The site posed a mixed chemical problem: a binder had to cover aromatic rings and small aliphatic side chains on helices and adjoining loops while accommodating the charged and polar groups between them. The target was a deazaflavin-dependent oxidoreductase of the nitroreductase family from Actinomycetes, and the binder was a nanobody. All structures and effects described here were predicted, and none rests on measurement.

Target sequence: MADLFVNVLRGHQWLYEKSGGLVGHRLLFGNPTLLLRTVGRKSGKDRTNALTYARDGKDYLVTASNGGSVRPPGWLANVKAKGDCEIQVGSERIAVTGRATYPDDPEYARRWALVDKVNGGRYSAYQEKTSRPIAVVVLSPR

Starting nanobody sequence: QVQLVESGGGLVQVGGSLRLSCVVSGSIFSLGFVGWYRQAPGKRREMVADIISKRITAYAGSVKGRFTISRDNAKKTSYLQMNNVKPEDTGVYYCRLIFGGDYWGQGTQVTVSS

Residues are numbered sequentially along each chain, not by an antibody scheme. Each design was made from and compared with the template, meaning the best design up to that point, initially the starting nanobody. All mutations were in the binder.

## Design 1

With tyrosine in place of Leu31, threonine in place of Ile56 and methionine in place of Ile98, the predicted binding outcome was a large loss. In the template, the Leu31 backbone (CDR1) hydrogen-bonded to target Glu128, and Ile56 (CDR2) lay against target Ser131, Arg132 and Pro133. Ile98 (CDR3) covered target Ala109, Trp112 and Ala113, with its backbone bonded to target Ser124. The variant had no reliable bound model, and no single mutation could be blamed.

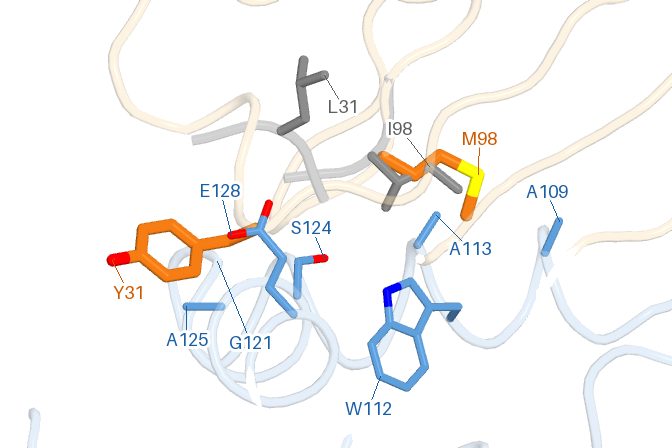
Methionine in place of Ile98 and tyrosine in place of Leu31, overlaid on the template pose near target Trp112 and Glu128, with old side chains gray, new ones orange and target residues blue. In every panel, a dashed line is a polar contact in that particular model; the text counts only contacts that most of the models share.

## Design 2

Applied to the template, proline in place of Leu31 strongly disfavored predicted binding. Proline lacks an amide hydrogen and restricts the main chain, so it may have disturbed the CDR1 backbone that bonded to target Glu128, although no dependable structure was available to check this.

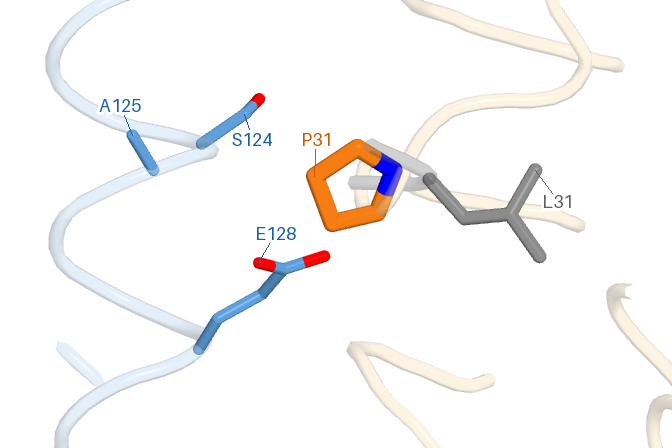
Proline in place of Leu31, beside target Ser124, Ala125 and Glu128.

## Design 3

Lysine in place of Leu31, with tryptophan in place of both Ile56 and Gly100, gave what was expected to be a much poorer binder. The backbone of Gly100 in CDR3 had hydrogen-bonded to target Asp116 and to the backbone of target Lys117. So close an approach may leave little room for an indole ring, but the variant could not be placed with confidence and the mutations were not separated.

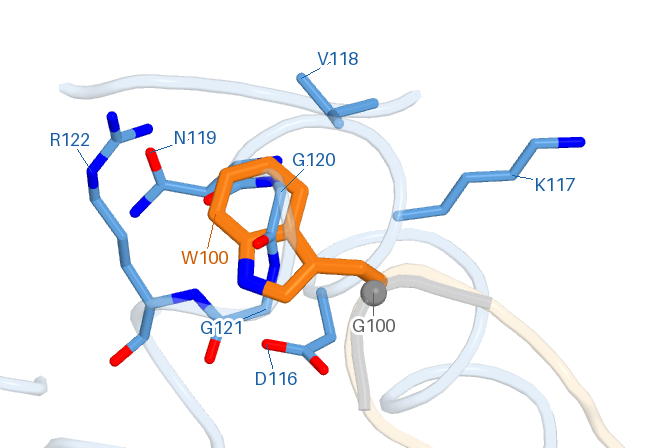
Tryptophan in place of Gly100, overlaid on the template pose near target Asp116 to Arg122.

## Design 4

Tyrosine in place of Phe33, aspartate in place of Ser53 and serine in place of Ile56 within the binding loops were predicted to disfavor binding heavily. Phe33 (CDR1) had rested against target Tyr108, Ala109 and Trp112, whereas Ser53 (CDR2) only grazed target Gln127, Thr130 and Ser131. Making the nonpolar contacts at 33 and 56 more polar could have been costly, though the new geometry remained undetermined.

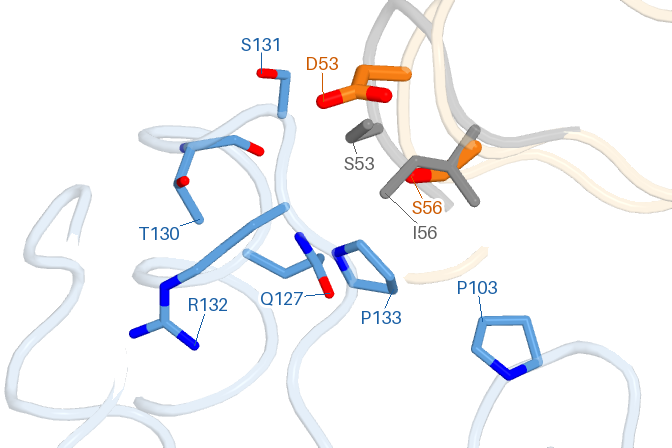
Serine in place of Ile56 and aspartate in place of Ser53, overlaid on the template pose near target Gln127, Ser131 and Pro133.

## Design 5

With lysine in place of both Leu31 and Gly100, and tyrosine in place of Phe33, computed affinity fell sharply. The mutations altered two positions that made backbone hydrogen bonds and added a hydroxyl at the target's aromatic patch. No credible complex emerged to show which change mattered.

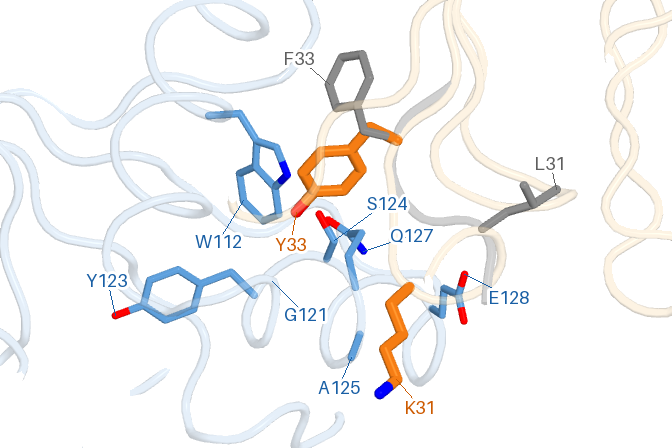
Tyrosine in place of Phe33 and lysine in place of Leu31, overlaid on the template pose near target Trp112, Ser124 and Glu128.

## Design 6

For the variant with methionine in place of Phe99, predicted affinity rose relative to the template. Phe99 in CDR3 had contacted target Gly121, Ser124 and Ala125, of which methionine retained only Gly121. The hydrogen bonds from binder Leu31 to target Glu128 and from binder Gly100 to target Lys117 also disappeared. These losses do not explain the gain, although a flexible chain may fit here more easily than a rigid ring. This design became the template.

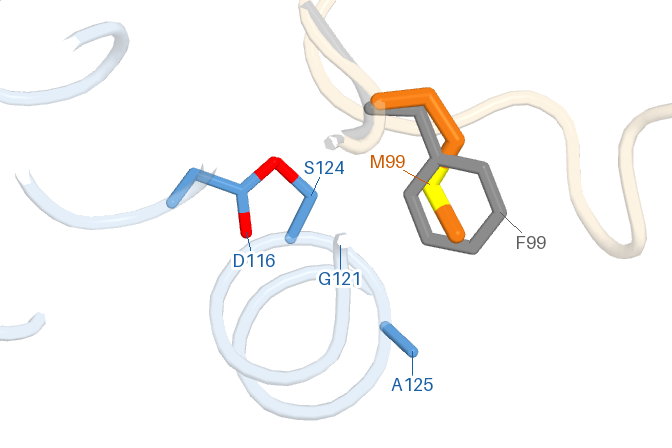
Methionine in place of Phe99, beside target Gly121, Ser124 and Ala125.

## Design 7

The predicted outcome for lysine in place of Arg55 was essentially no change. Either side chain at this CDR2 position only brushed target Ser131, and the positive charge was conserved. The template kept arginine.

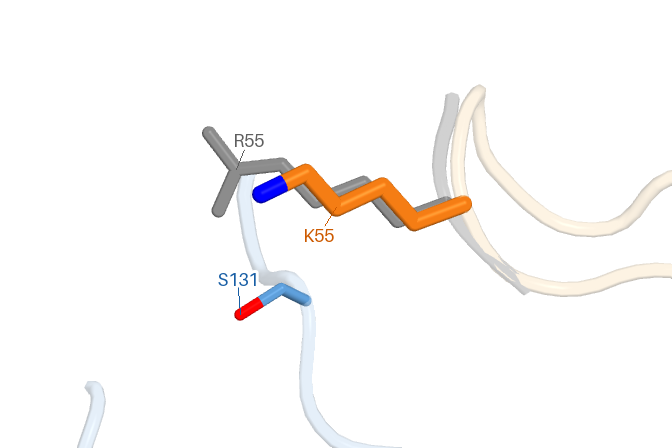
Lysine in place of Arg55, beside target Ser131.

## Design 8

Introduced into the template, leucine in place of Ile52 greatly disfavored modelled binding. Ile52 in CDR2 had sat against target Pro103 and Gln127, and the variant found no well-defined binding mode. Because the two residues are isomers, the result suggested sensitivity to side-chain branching in this template.

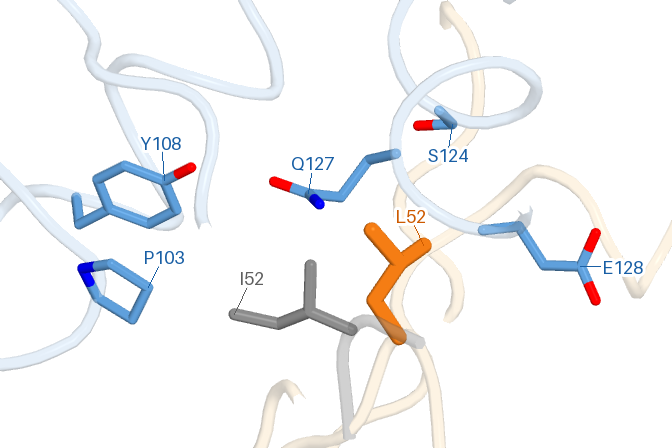
Leucine in place of Ile52, overlaid on the template pose near target Pro103, Tyr108 and Gln127.

## Design 9

Arginine in place of Ser53 was predicted to make a far poorer binder. In this template Ser53 lay against target Glu128, so a positive charge might have seemed complementary. No reliable complex was obtained, however, perhaps because arginine was too large for the space.

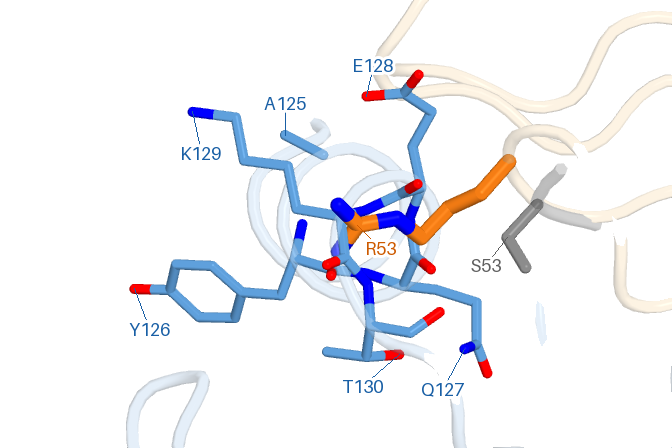
Arginine in place of Ser53, overlaid on the template pose near target Gln127, Glu128 and Thr130.

## Design 10

Tryptophan in place of Phe29, within CDR1, strongly disfavored computed binding. Phe29 had leaned on target Ala125. The larger ring may have crowded that helix or reshaped the binder loop, but its position was uncertain.

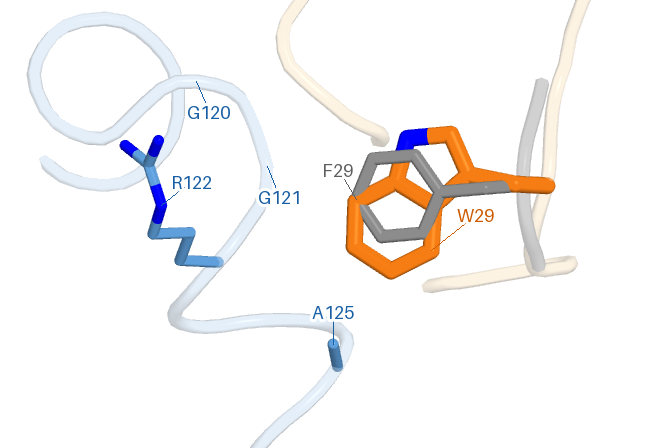
Tryptophan in place of Phe29, beside target Gly121, Arg122 and Ala125.

## Design 11

With leucine in place of Gly32, valine in place of Ile52 and phenylalanine in place of Ser53, predicted affinity dropped steeply. Gly32 in CDR1 had made only marginal contact with target Ser124. The mutations enlarged two small residues near that helix and shortened the side chain meeting target Pro103 and Gln127. Either crowding or lost packing was plausible, and no trustworthy model distinguished them.

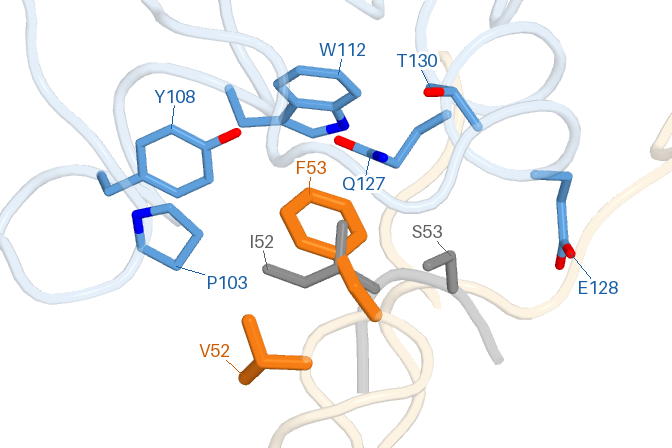
Phenylalanine in place of Ser53 and valine in place of Ile52, beside target Pro103, Gln127 and Glu128.

## Design 12

For the variant with histidine in place of Ile52, tyrosine in place of Arg55 and tryptophan in place of Ile56, expected affinity fell far below that of the template. Rings replaced the aliphatic CDR2 side chains that had met target Pro103 and Pro133. A shape mismatch was possible, though the bound arrangement was unresolved.

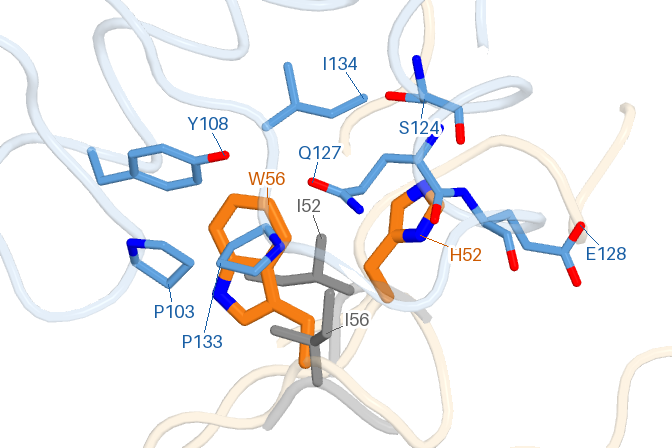
Tryptophan in place of Ile56 and histidine in place of Ile52, overlaid on the template pose near target Pro103, Gln127 and Pro133.

## Design 13

The computed outcome for threonine in place of Ile56 was a loss. Threonine formed a hydrogen bond to the backbone of target Ser131 but gave up the packing against target Ser131, Arg132 and Pro133. The new bond apparently did not repay the lost nonpolar contact, perhaps because a hydroxyl must shed water to form it.

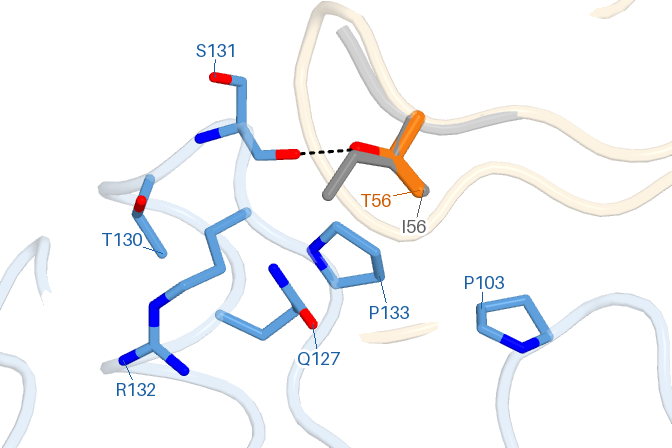
Threonine in place of Ile56, beside target Ser131, Arg132 and Pro133.

## Design 14

Applied to the template, isoleucine in place of Phe33 severely disfavored predicted binding and left no convincing complex. Hydrophobicity alone therefore seemed insufficient at target Tyr108, Ala109 and Trp112, where the reach and flat face of a phenyl ring probably mattered.

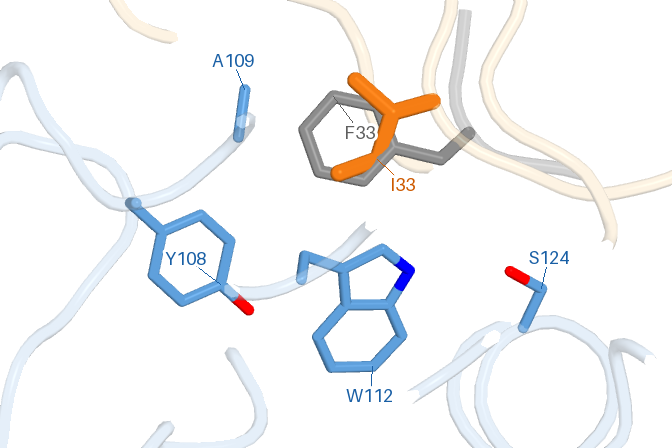
Isoleucine in place of Phe33, beside target Tyr108, Ala109 and Trp112.

## Design 15

Aspartate in place of Ser30 yielded a much weaker predicted binder. Ser30 in CDR1 only skimmed target Ala125 in this template, but it had hydrogen-bonded to target Glu128 in the starting complex. Repulsion between carboxylates was a reasonable inference, although the variant could not be positioned reliably.

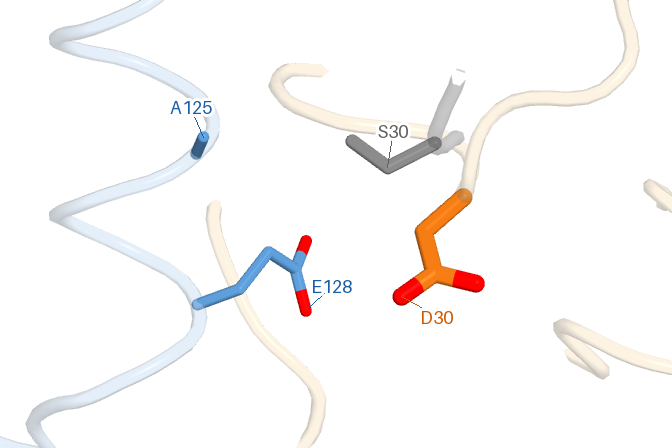
Aspartate in place of Ser30, beside target Ala125 and Glu128.

## Design 16

Valine in place of Ala58, within CDR2, strongly favored predicted binding. Both residues contacted target Pro103, so the two extra methyl groups probably covered the nonpolar proline ring more completely. This design, carrying Val58 and Met99, became the template.

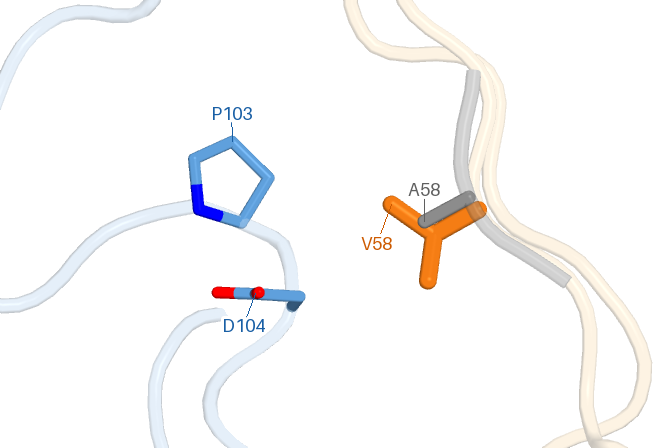
Valine in place of Ala58, beside target Pro103 and Asp104.

## Design 17

With alanine in place of Val34, leucine in place of Ile52 and lysine in place of Arg55, modelled affinity rose. Position 34 in CDR1 had no persistent target contact before or after. Leu52 met target Pro103, Tyr108 and Gln127, as Ile52 did in this template, and Lys55 preserved the contact with target Ser131. A salt bridge from binder Arg71 to target Glu128 was lost, so the contacts did not account for the gain.

Leucine at 52 had been very unfavorable alone in design 8. Its effect evidently depended on the surrounding sequence, which now included Ala34, Lys55 and Val58. All three new mutations were carried into the template, with none individually credited.

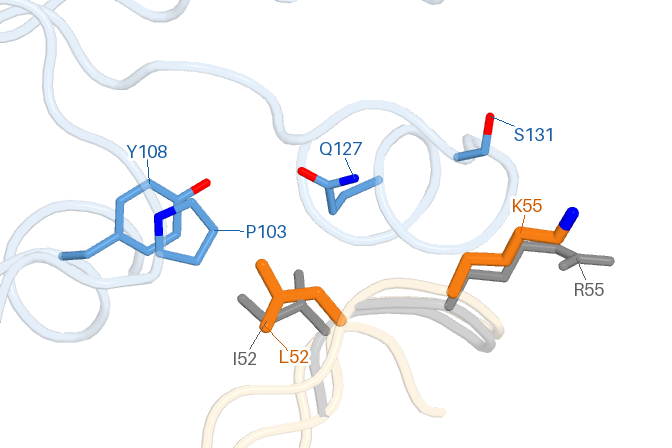
Leucine in place of Ile52 and lysine in place of Arg55, beside target Pro103, Tyr108, Gln127 and Ser131.

## Design 18

For the variant with phenylalanine in place of Ser30, tyrosine in place of Leu52 and isoleucine in place of Met99, predicted affinity fell greatly. Phe30 exchanged a hydrogen bond to target Glu128 for packing against target Ser124, Ala125 and Glu128. Tyr52 kept target Pro103 and Tyr108 but lost Gln127. Ile99 only grazed the target, whereas Met99 had rested on target Gly121 and Ala125.

Binder Arg71 regained its salt bridge, but binder Phe33 lost contact with target Tyr108, and binder Ser53 lost both its contact with target Glu128 and its hydrogen bond to the backbone of target Thr130. Together the mutations appeared to have unseated neighboring residues, and they were not retained.

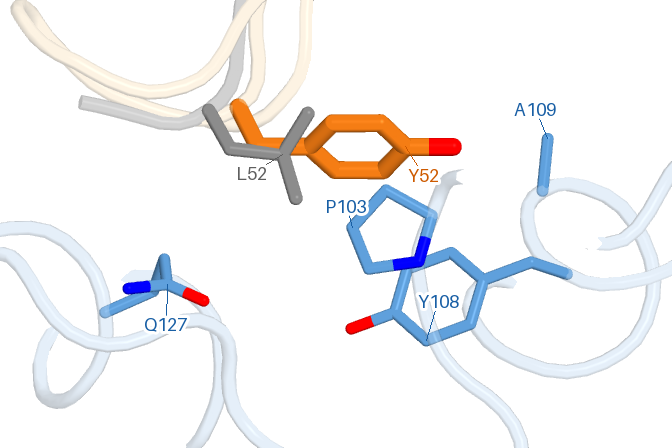
Tyrosine in place of Leu52, beside target Pro103, Tyr108 and Gln127.

## Preferences of the site

Design 17 was the best overall and was predicted to bind far better than the starting nanobody. It carried Ala34, Leu52, Lys55, Val58 and Met99.

Final nanobody sequence: QVQLVESGGGLVQVGGSLRLSCVVSGSIFSLGFAGWYRQAPGKRREMVADILSKKITVYAGSVKGRFTISRDNAKKTSYLQMNNVKPEDTGVYYCRLIMGGDYWGQGTQVTVSS

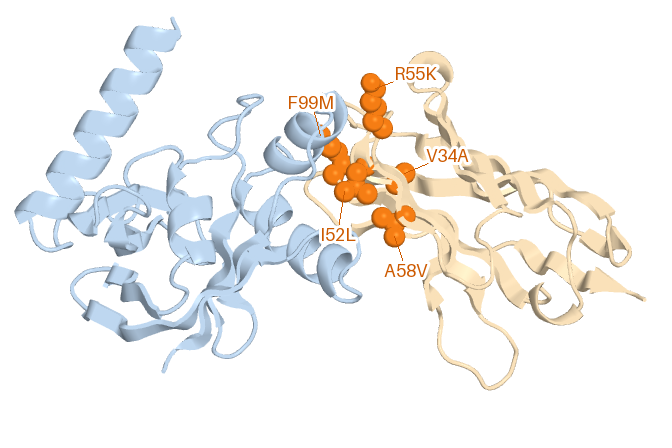
The final complex, with the target pale blue, the binder pale orange and side chains that differ from the start shown as orange spheres.

The predictions favored a nonpolar center, with binder Phe33 and Ile98 on the target helix spanning Tyr108 to Ala113 and binder Asp102 alongside. In CDR2 they favored branched aliphatic residues: valine at 58 against target Pro103, isoleucine at 56 against target Ser131 to Pro133, and isoleucine or leucine at 52, depending on context. Methionine was preferred to phenylalanine at 99, and either lysine or arginine served at 55.

Small residues supplied the polar contacts. Binder Ser30 and framework Asn73 hydrogen-bonded to target Glu128, binder Ser53 to the backbone of target Thr130, and the backbone of binder Gly100 to target Asp116. The predictions argued against tryptophan at 29, aspartate at 30, proline at 31, isoleucine at 33, arginine at 53 and threonine at 56. Rings at 52 and large side chains at 32 or 100 also appeared best avoided, although these were tested only alongside other mutations.